The target is the small ribosomal subunit protein bS6 from a Deltaproteobacteria bacterium.

Target sequence: MRLYENIVIVAPDCTKEEEEELIKRVQGYMERQGAEIVRVDDWGVRKLAYLIKGKDKGHYFFYLLNMDEGAVTGLDKFYRTMDLILRHMFVVADEKAKEFEKPPEPVVFSEVEGETVRE

Starting minibinder: MERERERERELERVFERVLERVRGSTPENFDLLYIVFWRYAGEEDFDERIAKRVARRFLRRLRRR

Co-folded model of the target and the binder:
């Protein structure tokens, strides 16, 4: 088993009921894959660097998961079947990831505001 | 000064290490990649101007794929 960071962007315009159902399905699948949910953080709605499916915002969730590589593959495929999940990423974490207690400040890569020089 | 150049090189190495750790992702997922980069670059010493410069360099490479 290995520690993974899993960041998921959910559609910002789903209802609370839809979001709750999505989360239940995702966490249920994690458990069936043998994943241990070490931490879950709600990072709130954030601006996106680029439009995703016409949306300029998304609801960010952070998962710290202890699981096998096979579970990563299963979750990756599972997320791709869910329309409400706009983006996801898995990154191999180290033990210092458990020390990241604060959600990151929103970091938006704007090509317009405050950057007039085209490199 | 030499501090800024050294910090930029450190951030480049961090970004390369982050790229090596990605295991599954939606395609062209710069938003999430930059957040992970930010987390591993160190919150207290994170120089946003230098980090954006580094990230833009890598972003152009990612977009060309």
């Amino acid at each position: 088993m290995r520690l993974y960071e899993n960041i998921v962007i959910v559609a910002p315009d789903c209802t609370k009921e839809e979001e709750e159902e999505l989360i239940k399905r995702v966490q249920g699948y994690m458990e069936r894959q043998g994943a241990e949910i070490v931490r879950v953080d709600d990072w709130g709605v954030r601006k996106l660097a680029y439009l995703i499916k016409g949306k300029d915002k998304g609801h960010y969730f952070f998962y710290l998961l202890n699981m096998d590589e096979g579970a990563v593959t299963g979750l990756d495929k599972f997320y791709r079947t869910m329309d409400l999940i706009l983006r996801h990423m898995f990154v191999v974490a180290d033990e210092k990831a458990k020390e990241f207690e604060k959600p990151p400040e929103p970091v938006v890569f704007s090509e317009v505001e405050g950057e007039t020089v085209r490199e | 000064m030499e501090r800024e150049r050294e910090r930029e090189r450190e951030l480049e190495r961090v970004f390369e290490r982050v790229l090596e750790r990605v295991r599954g992702s939606t395609p062209e997922n710069f938003d999430l990649l930059y957040i992970v980069f930010w987390r591993y670059a160190g919150e207290e010493d994170f120089d946003e101007r230098i980090a954006k410069r580094v990230a833009r360099r890598f972003l152009r490479r990612l977009r060309r794929r």

The structures and binding effects here may be plausible, but all are computed and none is measured.

The first design pairs G24A, in the binder's short strand, with T26S, in the following loop, and is predicted to boost binding. A24 keeps glycine's backbone hydrogen bonding to the target's F90, and its methyl group adds contact with F90 and D76. S26 retains threonine's bonding to the backbone of the target's H88 and gains a hydrogen bond to that histidine's side chain. The binder's P27 also bonds to the target's R87. This design alone cannot say which mutation helps, and both go into the running best.

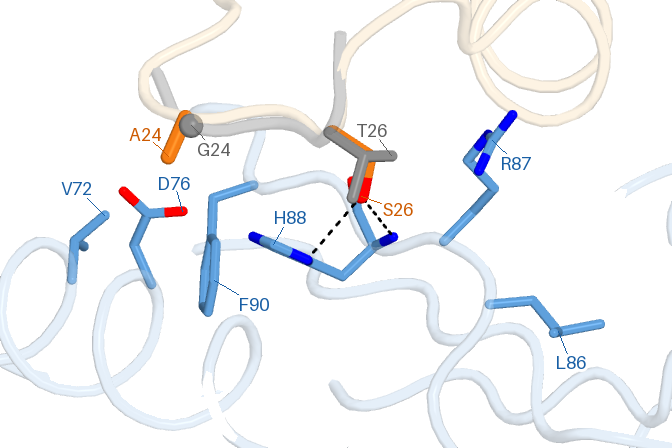
G24A and T26S near the target's D76, R87, H88 and F90, with old side chains in gray, new ones in orange and target residues in blue. Only one of the repeated predictions is pictured each time, with dashes for its possible hydrogen bonds; some don't hold up in repeat predictions, and the text doesn't count them.

W38L, in the binder's second helix, is predicted to be beneficial. The tryptophan rests against the target's P103 and P104, whereas leucine only grazes V107. Meanwhile the binder's R39 gains contact with the target's F62. The bulky ring may have kept the helix from settling, though the contacts do not prove it. L38 is carried forward.

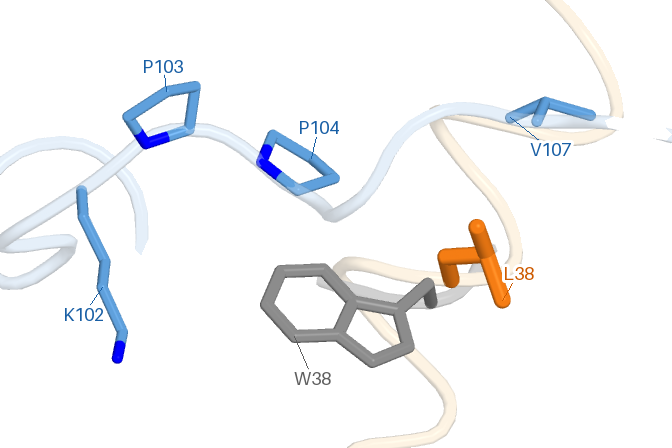
W38L beside the target's P103, P104 and V107.

With D31V, near the start of that helix, the binder is far less likely to bind, by the model. The aspartate touches the target's L48 and hydrogen bonds to the backbone of A49. With valine, the model cannot place the binder reliably, so there are no new contacts to read. Valine's side chain cannot hydrogen bond, which suggests the loss of a polar anchor. D31 stays.

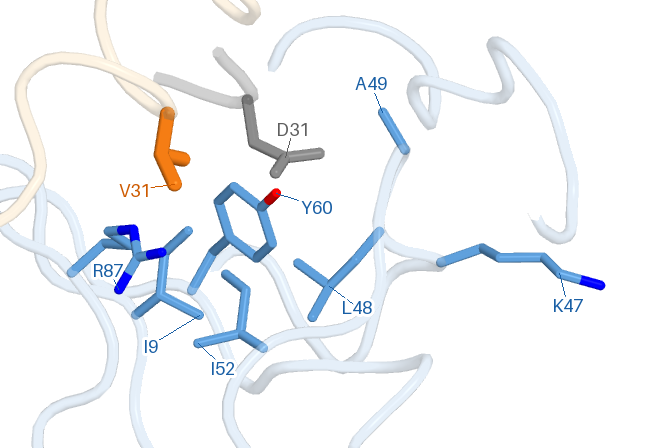
D31V, with the variant laid onto the earlier pose, near the target's L48, A49 and R87.

L33Q, also in the second helix, is predicted to diminish binding sharply. Glutamine actually makes more contact with the target's M89 than leucine does, but the binder's N29 loses its hold on the target's R87, H88 and M89. A polar amide may suit the greasy methionine poorly and unsettle the nearby loop. The leucine is kept.

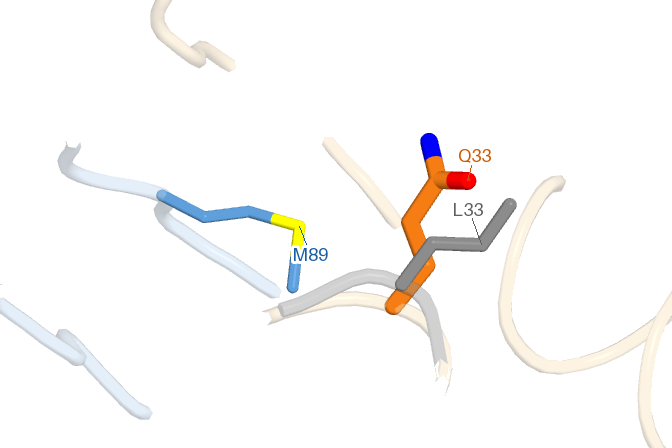
L33Q next to the target's M89.

R39M, farther along the binder's second helix, is predicted to be strongly deleterious. The arginine forms a salt bridge with the target's E5 while lying against F62 and F100. Methionine keeps both aromatic contacts and adds the target's W43, but has no charge to offer E5. Extra hydrophobic contact apparently cannot pay for the missing salt bridge, and the running best is unchanged.

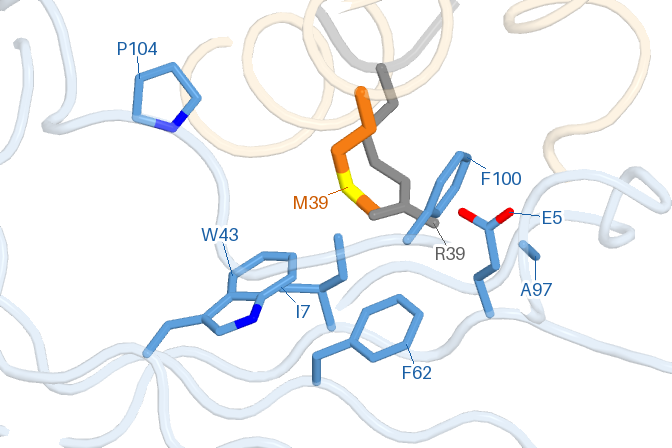
The binder's R39M among the target's E5, W43, F62 and F100.

Back in the binder's strand, S25P is predicted to diminish binding. S25 hydrogen bonds through its backbone to the target's R80 and touches M89, while proline keeps no consistent contact. The binder moves to a different position, and its R23 leaves the target's Y4 and V92 for V72 and T73. Proline's constrained backbone probably fits badly in a strand that pairs with the target. Serine remains.

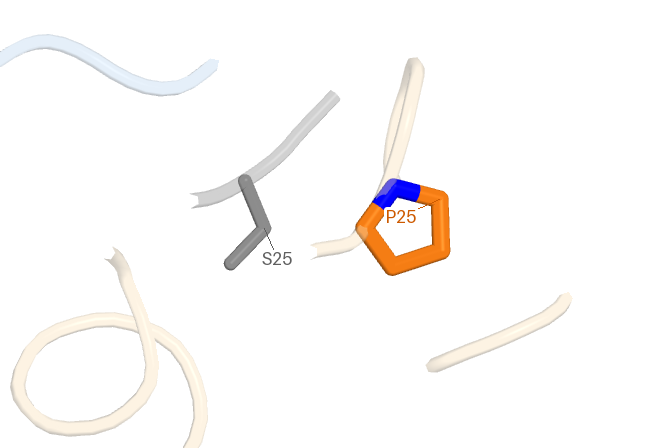
S25P, with the old binder laid onto the new pose and no target residue close enough to draw.

Y40R, in the second helix, makes the design more likely to bind, by the model. Tyrosine only brushes the target's E5, V91, V92 and D94. Arginine forms a salt bridge with E5 and a hydrogen bond to the backbone of V92, so a long, positive side chain seems well matched to this acidic patch. The binder's loop also adjusts: E28 gains a salt bridge with the target's R87, while S26 and N29 each give up hydrogen bonding to H88, though S26 stays paired with its backbone. R40 joins the running best.

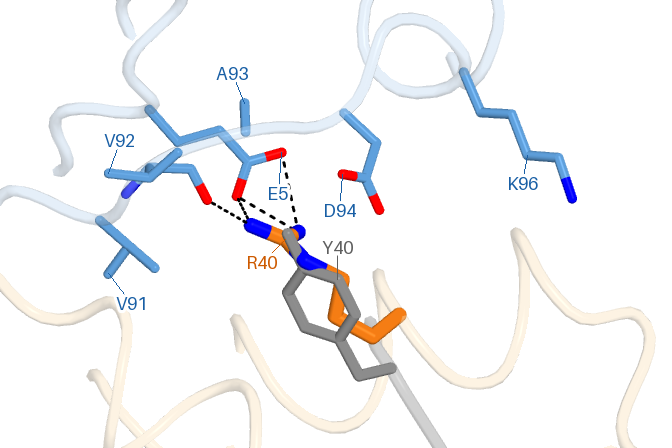
Y40R near the target's E5, V92 and D94.

A turn farther along the binder's helix, E43I is predicted to diminish binding greatly. The glutamate lies against the target's K96 and F100, close to the like charges of E5 and D94. Removing that repulsion might seem helpful, but isoleucine finds no lasting contact. The binder relocates, and its R21 loses the target's V92 and D94. The local contacts do not explain so large a change, and the mutation is dropped.

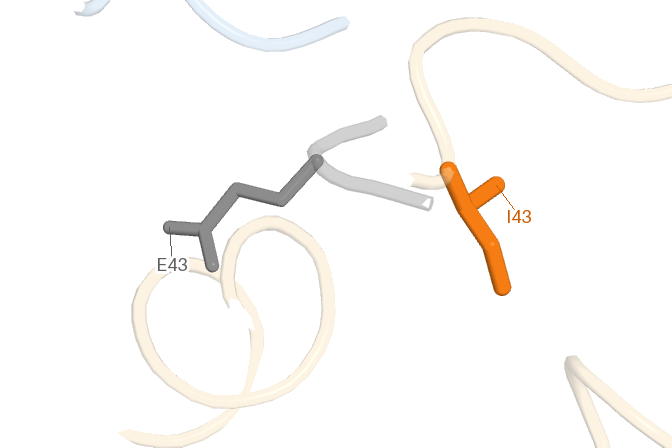
E43I, with the old binder laid onto the new pose and no target residue within drawing range.

Combining G42A with E43I is predicted to be neutral. A42 meets the target's F100, which glycine hardly reaches, and I43 now sits against K96, A97 and F100. The binder's R40 also gains a salt bridge with the target's D94. Since E43I alone fares so badly, G42A appears to compensate, perhaps by steadying the helix or through its own contact. With no net gain, neither mutation is kept.

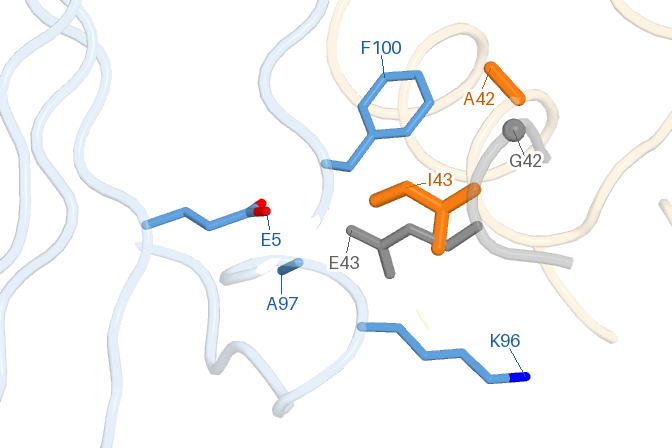
G42A and E43I beside the target's K96, A97 and F100.

F30Y, at the start of the second helix, is predicted to be deleterious. Phenylalanine leans on the target's Y50, but tyrosine holds no regular contact. More distant salt bridges also disappear, from the binder's E48 to the target's K102 and from the binder's R63 to the target's E113. The added hydroxyl may be awkward to accommodate here, and F30 is retained.

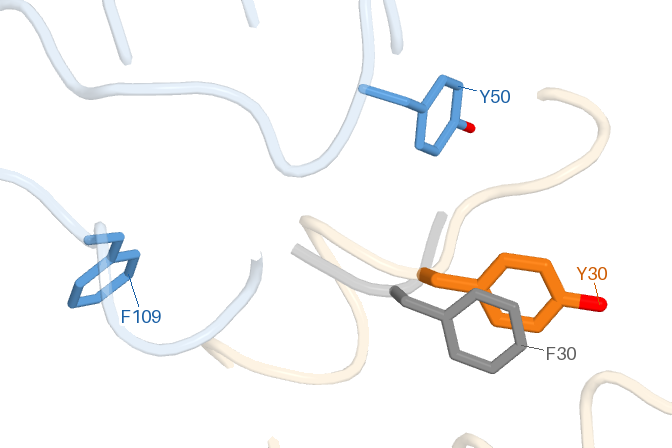
F30Y near the target's Y50 and F109.

A24G, which restores the strand's original glycine, is predicted to leave binding about the same. The side-chain contacts with the target's D76 and F90 go, but backbone pairing with F90 survives, and the binder's S26 regains its hydrogen bond to the H88 side chain. The methyl group therefore seems dispensable. That points to T26S as the source of the first design's gain, although the binder has changed since then. The running best keeps A24.

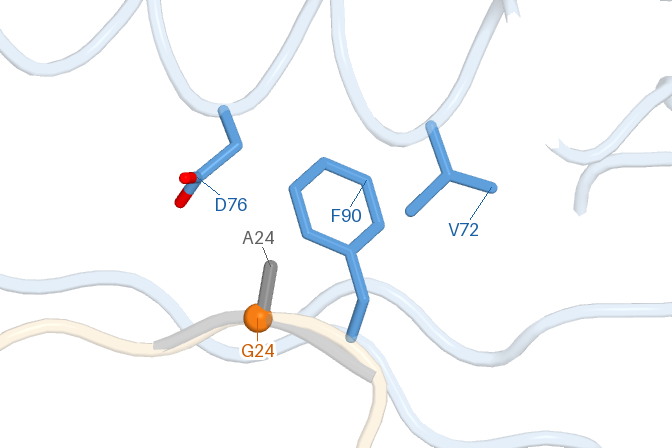
A24G beside the target's V72, D76 and F90.

L32Y, in the second helix, leaves the binder much less likely to bind, by the model. Leucine nestles among the target's I7, I9, R87, H88 and M89, on the face of its sheet. The tyrosine variant yields no trustworthy arrangement of the complex. A larger, rigid ring with a polar tip probably does not fit this largely hydrophobic site, so L32 stays.

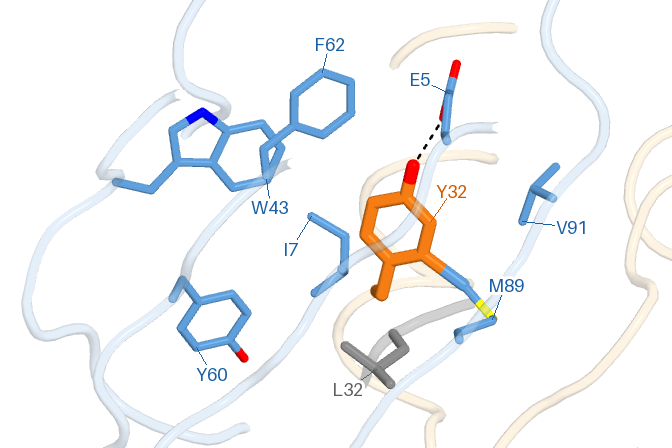
L32Y among the target's I7, Y60, F62 and M89.

In the binder's loop, P27E is predicted to diminish binding. Proline only skims the target's R80 and R87. Glutamate makes a backbone hydrogen bond to R87, but no salt bridge with either arginine. Elsewhere, the binder's R21 loses its salt bridge with the target's D94, and the binder's N29 leaves M89. Proline may be useful for shaping the loop, and it is kept.

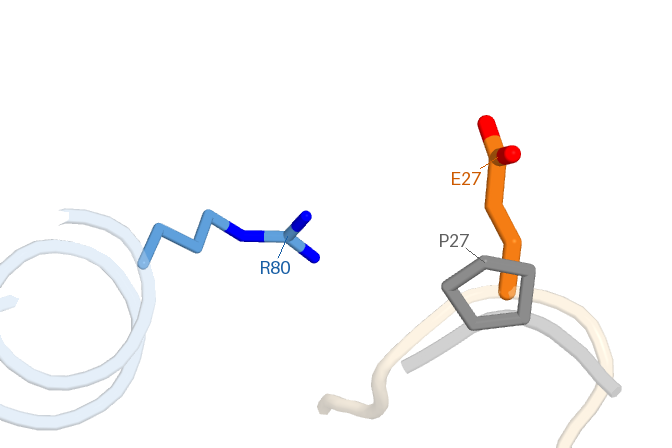
P27E near the target's R80.

A24L is predicted to be highly deleterious. Leucine preserves the strand's backbone pairing with the target's F90 and still touches D76, but trades alanine's side-chain contact with F90 for one with V72. The binder's E48 and R63 lose their salt bridges as well. Glycine and alanine both suit this position, so a bulky side chain plausibly crowds the target's helix and nudges the binder out of alignment. Alanine remains.

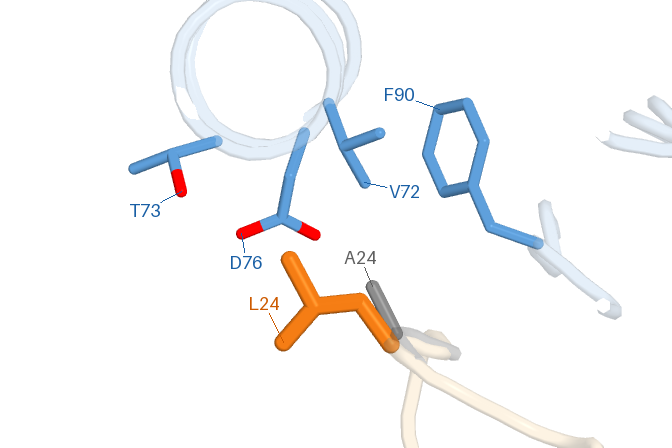
A24L against the target's V72, D76 and F90.

R60Y, in the binder's third helix, is predicted to make little difference to binding. Arginine just reaches the target's V112, and tyrosine just reaches E115. Neither engages firmly, which fits a position at the rim of the interface. The running best holds on to arginine.

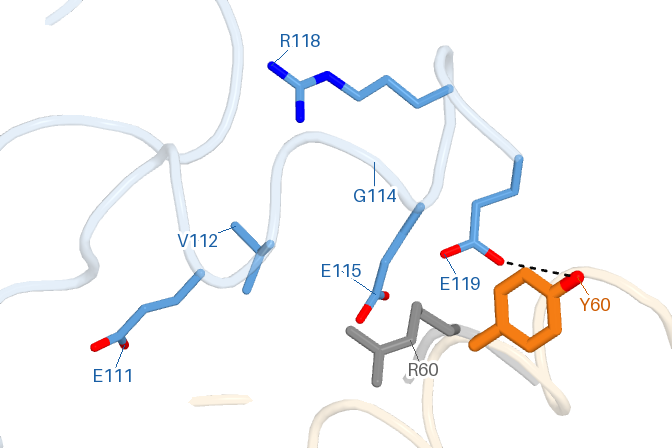
The binder's R60Y near the target's V112 and E115.

Together, N29A in the loop and Y34A in the second helix are predicted to diminish binding severely. The binder's N29 touches the target's M89, whereas alanine has only glancing contact with R87, H88 and M89. The binder's Y34 rests on the target's V107, a contact that alanine loses. Both mutations strip away side-chain surface, but their shares of the damage cannot be separated. Neither is adopted.

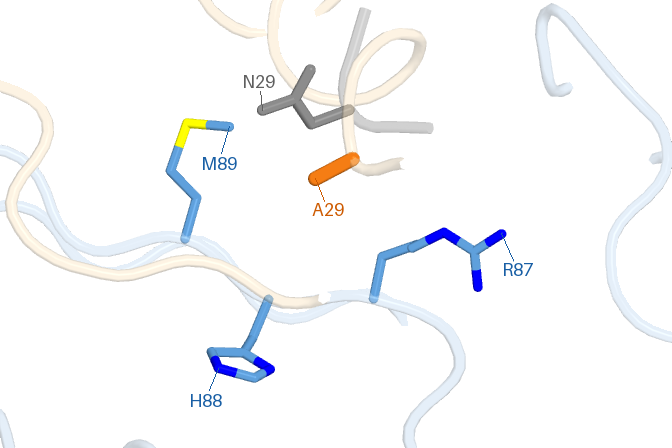
N29A beside the target's R87, H88 and M89.

With R39E, the binder is far less likely to bind, by the model. Its salt bridge with the target's E5 becomes a meeting of negative charges, and contact with F62 is lost, though F100 is still touched. Escaping the like charge of the target's own R39 evidently does not make up for this. Taken with R39M, the result suggests that the positive charge matters, and arginine stays.

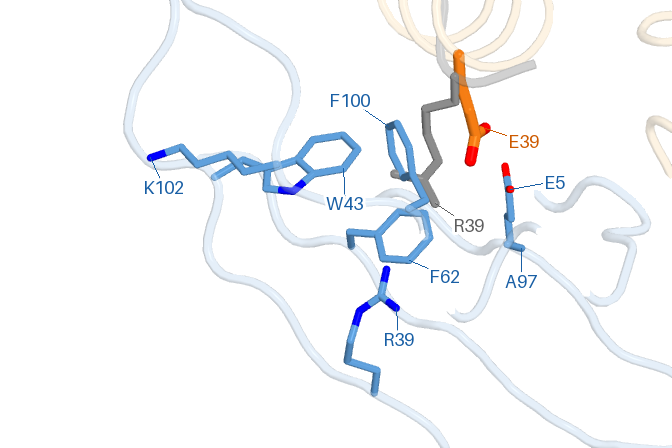
The binder's R39E near the target's E5, R39, F62 and F100.

E43R is predicted to diminish binding by a wide margin. Arginine turns glutamate's repulsion with the target's D94 into a salt bridge and still touches K96, but lets go of F100. The binder's R21 loses its own salt bridge with D94, and the binder's S25 and E28 lose hydrogen bonds to the target's H88 and R87. The new charge pair may come at the expense of existing ones, though the contacts do not settle why this position is so sensitive. E43 is retained.

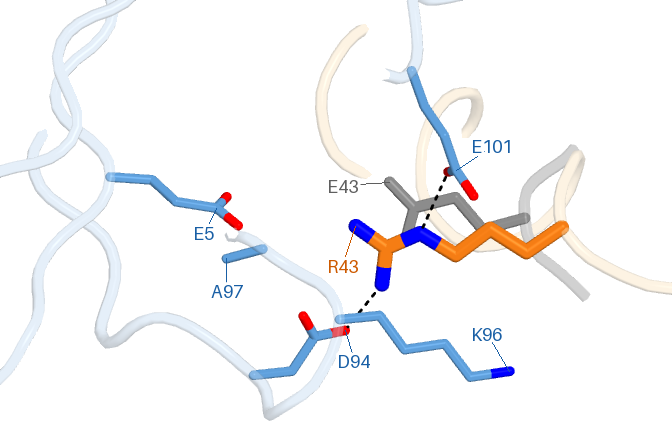
E43R, with the old binder laid onto the new pose, near the target's E5, D94 and K96.

The best design overall carries G24A, T26S, W38L and Y40R. By the model, it is far more likely to bind than the starting minibinder, and its interface is predicted with confidence.

Final sequence: MERERERERELERVFERVLERVRASSPENFDLLYIVFLRRAGEEDFDERIAKRVARRFLRRLRRR

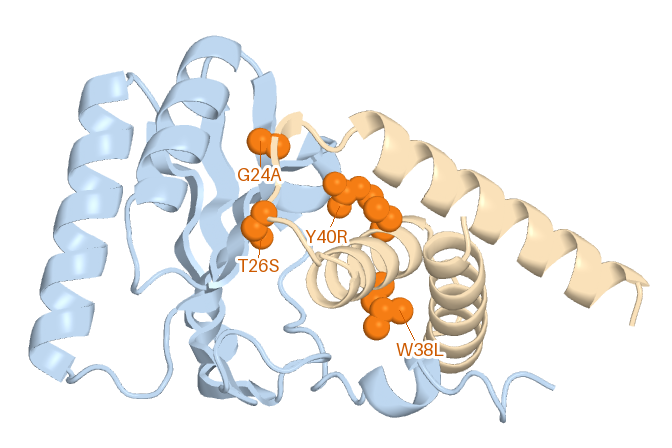
The final complex, with the target in pale blue, the binder in pale orange and side chains that differ from the start as orange spheres.

Against bS6, the predictions favor a binder that pairs its backbone with the target's strand from H88 to V92, using binder positions 21 to 26. They prefer glycine or alanine to leucine at 24, serine to proline at 25, and probably serine to threonine at 26. Proline suits the loop at 27 better than glutamate does.

Along the binder's second helix, they favor phenylalanine at 30 against the target's Y50, aspartate at 31 near A49 and R87, and leucines at 32 and 33 against the sheet around I7, I9 and M89. Leucine is preferred to tryptophan at 38. Arginines at binder positions 39 and 40 supply the positive charge that the target's E5 appears to want, while position 60 tolerates either arginine or tyrosine.

The predictions argue against extra bulk at binder positions 24 and 32, added polar groups at 30 and 33, valine at 31, loss of the positive charge at 39, and trimming 29 and 34 together. Glutamate is the safest choice at 43 despite its acidic neighbors, with isoleucine tolerated only alongside alanine at 42. A new contact is favored only when the rest of the interface can accommodate it.